User: The target is a DUF465 domain-containing protein from Gammaproteobacteria.

Target sequence: MQVIKIARLLGKYLERGRQRGKDELEAIDQLLHRLEGRRDHLQHRLLTEKRACKQKRLKAELKIVEMKLKKGMKRRQAFSKVEHR

Starting antibody Fv, numbered sequentially along each chain: VH: DVQLQESGPSLVKPSQTLSLTCSVTGDSITEDIWSWIRKFPGNRLEYMGYVDYDGNSGYNPSLKSRISITRDTSKNQYYLDLNSVTTEDTATYYCANRNNGYWGQGTLVTVSA VL: DIVLTQSPATLSVTPGNSVSLSCRASQSILFYLHWYQQKSHESPRLLIKFMFRRMSGIPSRFSGSGSGTDFTLSINSVETEDFGMYFCQQSYGVFATFGGGTKLEIK

Expert: All structures and binding outcomes here are computed predictions, not assay measurements.

User: VL Met55, in CDR-L2, has no steady target contact. Is VL Met55→Glu predicted to bind better or worse?

Expert: Better, by prediction, so it becomes the parent sequence. Glu55 makes no steady contact either, but the pose shifts: VH Ile33 leaves target His33 for Asp40 and His44, and VH Glu31 loses its salt bridge to target Arg34. The effect seems indirect.

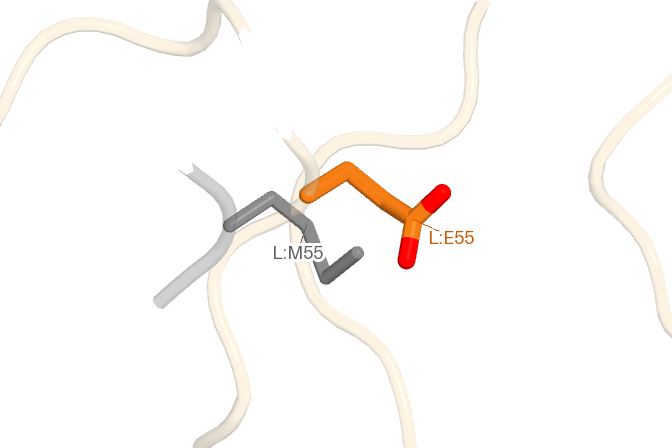
VL Met55→Glu has no target residue near enough to draw; close-ups show old side chains gray, new ones orange and target residues blue. Only one of the repeated predictions is pictured each time, with dashes for its possible hydrogen bonds; a bond that most other predictions lack is treated as absent in the text.

User: VH Ile33 rests on target Asp40 and His44, VH Tyr53 on His41, and VL Phe52 on Met73, Arg76 and Gln77. Would ordering VH Ile33→Leu + VH Tyr53→Phe + VL Phe52→Ile give me a better predicted binder?

Expert: No, a far worse one is predicted. VL Ile52 keeps its partners, but both new VH residues only graze the target. Looser packing may be responsible, though no change is tested separately.

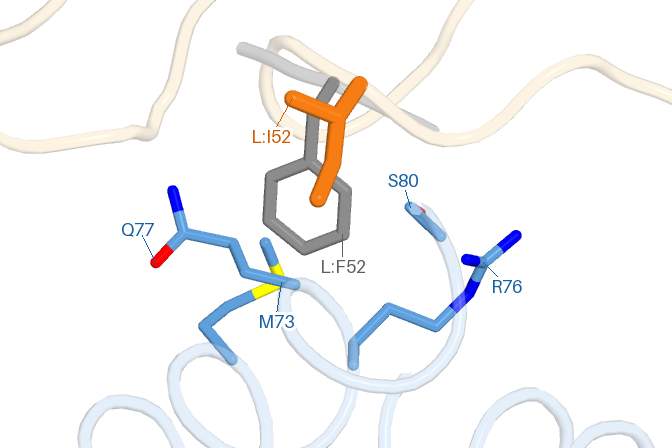
VL Phe52→Ile beside target Met73, Arg76, Gln77 and Ser80.

User: VH Asn99 brushes target His33, Gly37 and Asp40. VL Arg53 forms salt bridges with target Asp29 and Glu36 and lies against Leu32, Met73 and Arg76. Would VH Asn99→Ala + VL Arg53→Ser be expected to raise or lower binding?

Expert: It is predicted to lower it sharply. No reliable pose emerges. Serine has neither arginine's reach nor its charge, a plausible cause, although the alanine may contribute.

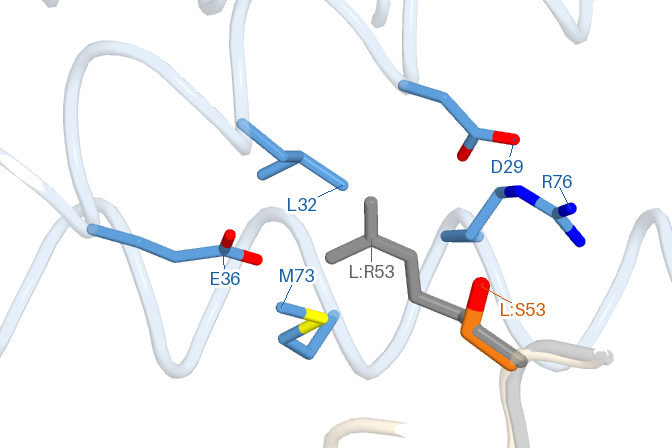
VL Arg53→Ser, overlaid on the parent's pose, with target Asp29, Leu32, Glu36, Met73 and Arg76.

User: VH Tyr50 contacts target His44, and VL Phe50 contacts Glu36 and Met73. How would VH Tyr50→Thr + VL Phe50→Arg + VL Arg53→Leu compare?

Expert: Predicted binding is about the same, so the parent stays. VH Thr50 hydrogen-bonds to target His44, VL Leu53 covers Met73 and Arg76, and VL Arg50 pairs with Glu36. The relocated positive charge may compensate for the one removed.

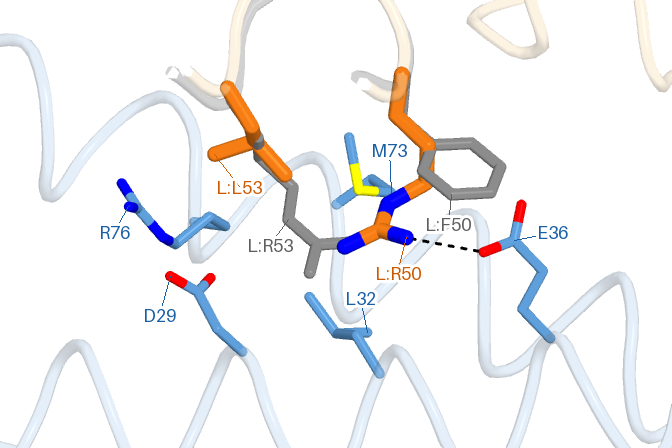
VL Arg53→Leu and VL Phe50→Arg near target Glu36, Met73 and Arg76.

User: Would VL Arg53→His alone, replacing that same salt-bridging arginine, be expected to give me a better binder?

Expert: No, it is predicted to be far worse, with no dependable pose. Shorter and mostly neutral, histidine probably replaces neither the salt bridges nor the flexible chain's packing.

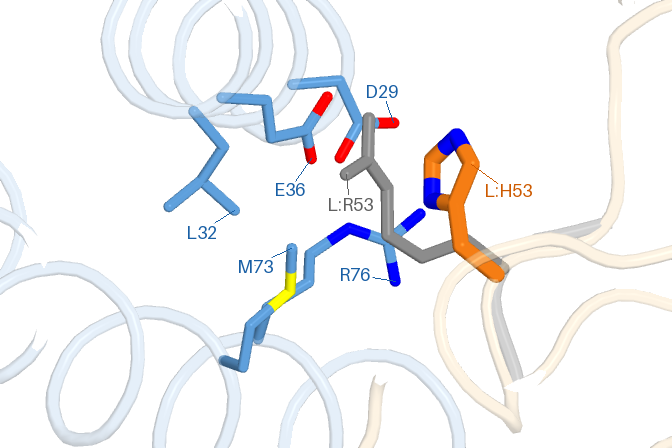
VL Arg53→His, overlaid on the parent's pose, with target Asp29, Leu32, Glu36, Met73 and Arg76.

User: VH Tyr50 touches target His44, VH Asn99 skims His33, Gly37 and Asp40, and VL Gly93 grazes Gln43. Would VH Tyr50→Gln + VH Asn99→Arg + VL Gly93→Asn be expected to raise or lower binding?

Expert: Raise it, by prediction, and this variant becomes the parent. VH Gln50 hydrogen-bonds to target His44. VH Arg99 hydrogen-bonds to target His33, including its backbone, and lies over Gly37. VL Asn93 remains peripheral. The added bonds plausibly help, but the credit cannot be divided.

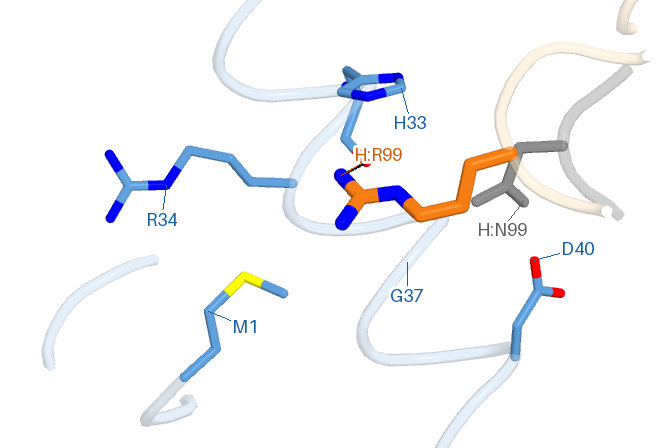
VH Asn99→Arg beside target His33, Arg34, Gly37 and Asp40.

User: VL Val94, in CDR-L3, sits against target Gln43 and Leu47. Is VL Val94→Tyr predicted to bind better or worse?

Expert: Worse, in the prediction. The ring also reaches target His44, but VL Arg53 loses contact with Leu32 and Met73. Extra bulk here may tilt the antibody away from its other contacts.

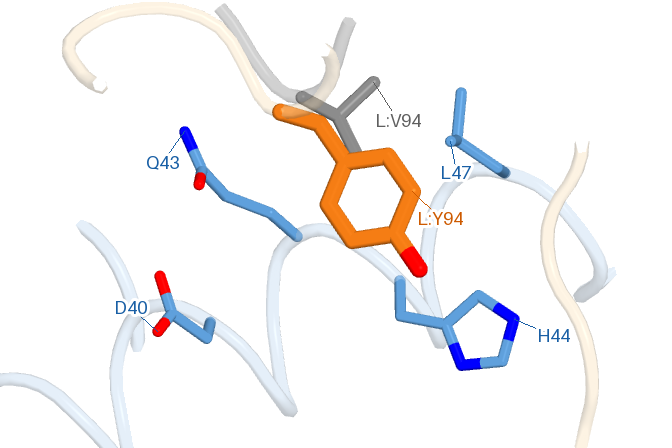
VL Val94→Tyr beside target Gln43, His44 and Leu47.

User: VH Gln50 bonds to target His44, VH Arg98 pairs with Asp40, and VH Arg99 holds His33. Would ordering VH Gln50→Leu + VH Arg98→Gln + VH Arg99→Ser give me a better predicted binder?

Expert: No, a worse one is expected. Leu50 and Gln98 still touch their partners but lose the hydrogen bond and salt bridge, while Ser99 makes no lasting contact. Together, these polar interactions appear to matter.

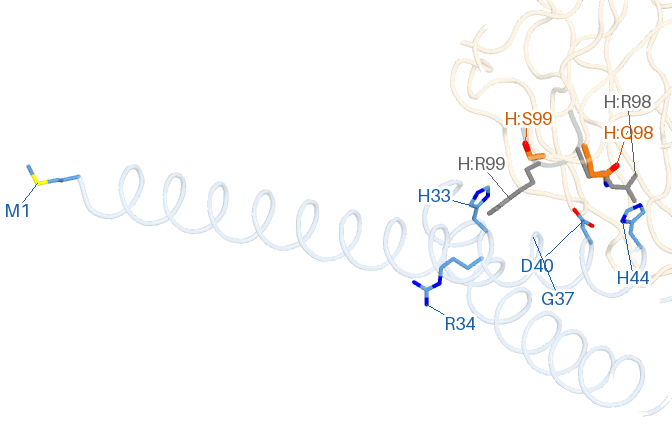
VH Arg98→Gln and VH Arg99→Ser near target His33, Gly37 and Asp40.

User: With VH Gln50 on target His44 and VL Arg53 bridging Asp29 and Glu36, would VH Gln50→Tyr + VL Arg53→Met be expected to raise or lower binding?

Expert: Lower it, as modelled. VH Tyr50 keeps a hydrogen bond to target His44, and VL Met53 touches Asp29 and Met73. Losing both salt bridges without a replacement is a possible cause, though the tyrosine could share the blame.

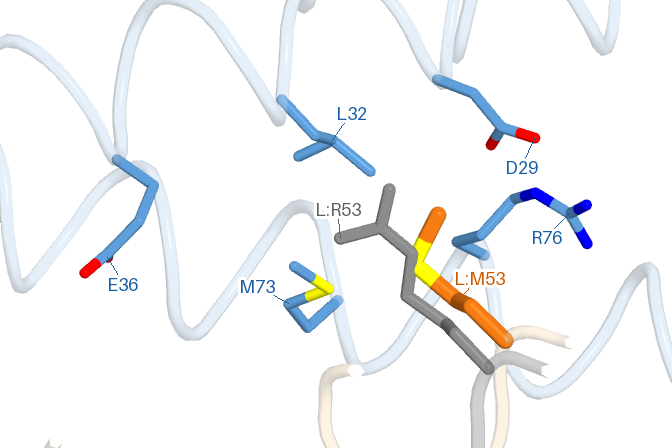
VL Arg53→Met near target Asp29, Glu36 and Met73.

User: VL Phe52 lies across target Met73, Arg76 and Gln77. Is VL Phe52→Tyr predicted to bind better or worse?

Expert: Far worse, as modelled. Tyr52 retains only target Gln77, and VL Tyr32 loses its hydrogen bond to Arg39. The added hydroxyl apparently keeps the ring from settling against this partly nonpolar patch.

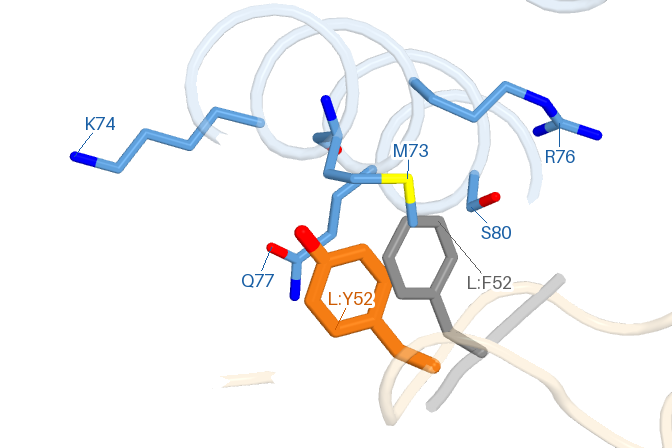
VL Phe52→Tyr beside target Met73, Arg76 and Gln77.

User: VH Arg99 bonds to target His33, VL Phe52 covers the Met73 patch, and VL Val94 meets Gln43 and Leu47. Would VH Arg99→Leu + VL Phe52→Tyr + VL Val94→Thr be expected to give me a better binder?

Expert: No, the prediction is far worse, in a different pose. VH Leu99 touches target Gln30 and His33 without hydrogen bonds, VL Tyr52 moves to His84, and VL Thr94 bonds to Gln43 but leaves Leu47. The tyrosine, damaging alone, may be enough to explain this.

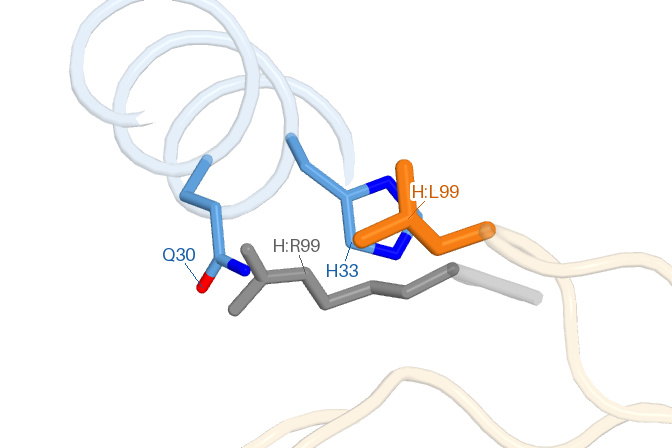
VH Arg99→Leu, with the parent overlaid on the new pose, near target Gln30 and His33.

User: VH Ser57 grazes target Thr48, while VL Tyr32 rests on Arg39 and hydrogen-bonds to it. Would VH Ser57→Arg + VL Tyr32→Ala be expected to raise or lower binding?

Expert: It is predicted to lower it greatly. VH Arg57 stays marginal, VL Ala32 has no steady contact, and VH Arg99 loses its bonds to target His33. Removing the ring from target Arg39 is the likelier cause, though it is not isolated.

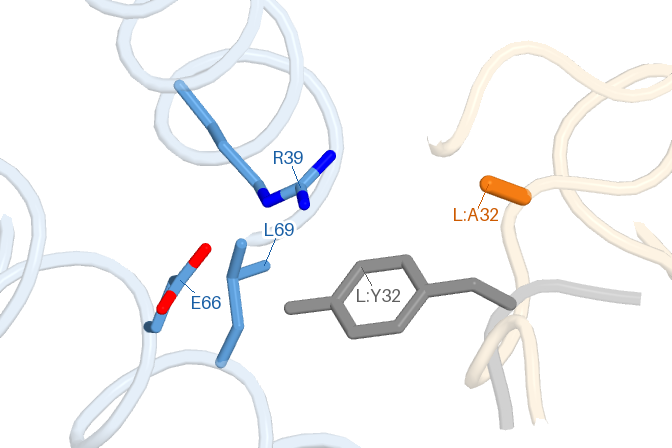
VL Tyr32→Ala near target Arg39, Glu66 and Leu69.

User: VH Asp52 touches target His44, and VL Phe52 covers Met73, Arg76 and Gln77. Is VH Asp52→Gln + VL Phe52→His predicted to bind better or worse?

Expert: Worse, by prediction. The pose shifts, VH Gln52 bonds to the backbone of target Gly37, and VH Gln50 leaves His44. VL His52 only skims target Gln77, Ser80 and His84, again suggesting that a polar ring suits the Met73 patch poorly.

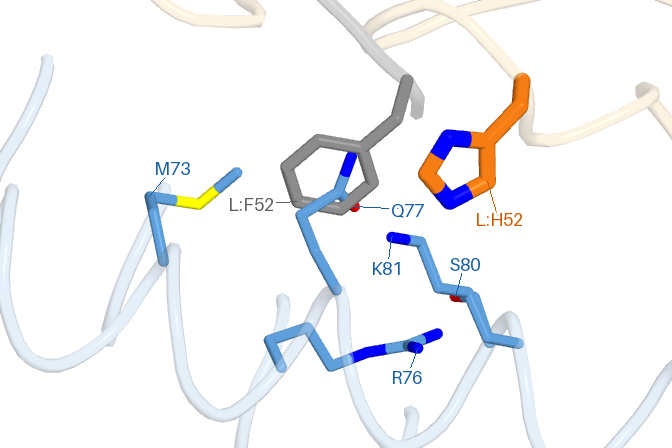
VL Phe52→His near target Met73, Arg76, Gln77 and Ser80.

User: VL Arg53 bridges target Asp29 and Glu36, and the backbone of VL Ser91 bonds to Arg39. Would ordering VL Arg53→Met + VL Ser91→Lys give me a better predicted binder?

Expert: Yes, a better one is predicted, and it becomes the parent. VL Met53 nestles against target Leu32, Met73 and Arg76. VL Lys91 keeps the backbone bond and pairs with target Glu36, as does VL Lys49. Methionine probably preserves the packing without placing a like charge beside target Arg76, while the lysines supply the charge pairing missing from the earlier methionine variant.

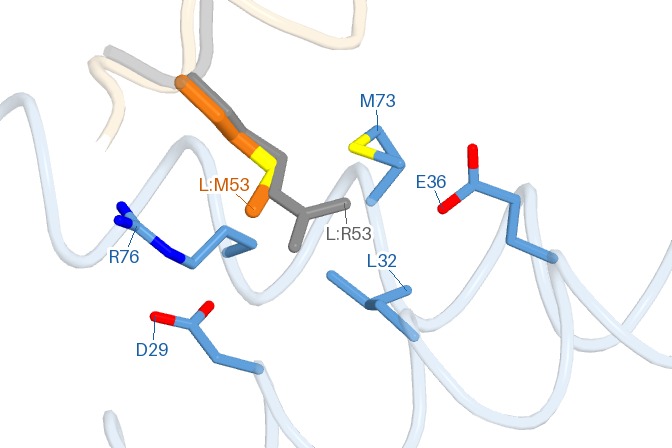
VL Arg53→Met beside target Leu32, Glu36, Met73 and Arg76.

User: VH Ser57 lightly touches target His44 and Thr48. Would VH Ser57→Ala be expected to raise or lower binding?

Expert: Neither; it is predicted to leave binding about the same, and the parent stays. Alanine makes the same glancing contacts, so the hydroxyl seems dispensable.

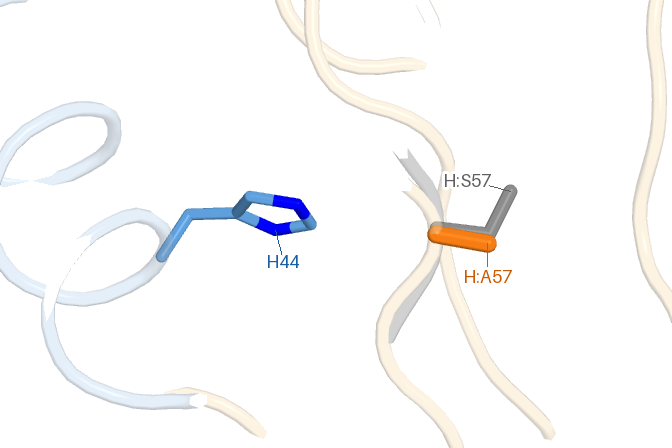
VH Ser57→Ala near target His44.

User: VH Asp52 touches target His44, VL Tyr32 holds Arg39, and VL Phe95 rests on Leu47. Is VH Asp52→Ser + VL Tyr32→Glu + VL Phe95→Ile predicted to bind better or worse?

Expert: Far worse, as modelled. VH Ser52 still touches target His44 and VL Glu32 forms a salt bridge with Arg39, but VL Ile95 loses Leu47. One new charge pair seemingly cannot replace the packing of two aromatic rings.

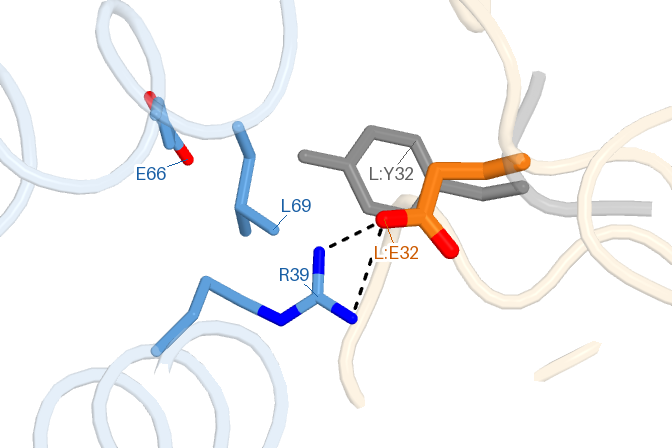
VL Tyr32→Glu near target Arg39, Glu66 and Leu69.

User: Which design is best overall?

Expert: The one carrying VH Tyr50→Gln + VH Asn99→Arg + VL Arg53→Met + VL Met55→Glu + VL Ser91→Lys + VL Gly93→Asn. It is predicted to bind far better than the start, with a confidently modelled interface.

Its sequence: VH: DVQLQESGPSLVKPSQTLSLTCSVTGDSITEDIWSWIRKFPGNRLEYMGQVDYDGNSGYNPSLKSRISITRDTSKNQYYLDLNSVTTEDTATYYCANRRNGYWGQGTLVTVSA VL: DIVLTQSPATLSVTPGNSVSLSCRASQSILFYLHWYQQKSHESPRLLIKFMFMRESGIPSRFSGSGSGTDFTLSINSVETEDFGMYFCQQKYNVFATFGGGTKLEIK

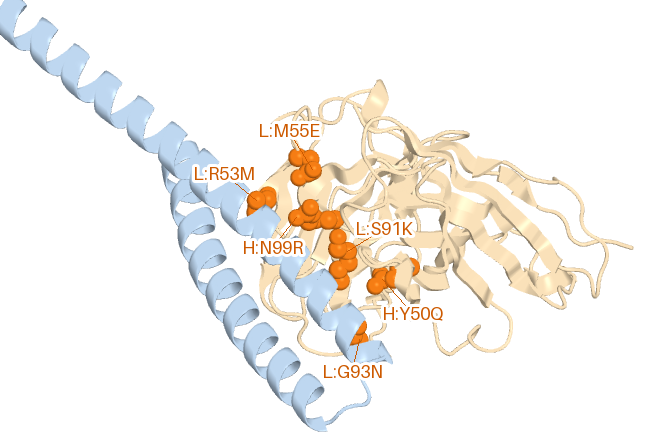
The final complex, with the target pale blue, the binder pale orange and side chains that differ from the start as orange spheres.

User: What does this target want from a binder?

Expert: The predictions favor nonpolar cover on the helical patch around target Met73, with phenylalanine at VL 52 and a flexible chain such as methionine at VL 53. That methionine is favored alongside a positive partner for target Glu36, here VL Lys91.

They also favor VL Tyr32 on target Arg39, compact VL Val94 and aromatic VL Phe95 on Leu47, VH Arg98 paired with Asp40, VH Arg99 bonded to His33, and a hydrogen-bonding residue such as VH Gln50 at His44. Much of this rests on combined changes. VL Glu55 is favored despite making no steady contact.

The clearest things to avoid, each predicted to weaken binding on its own, are tyrosine at VL 52, histidine at VL 53 and tyrosine at VL 94. Variants that remove the VL Tyr32 ring, or drop VL Arg53 without a new positive charge near target Glu36, are also disfavored.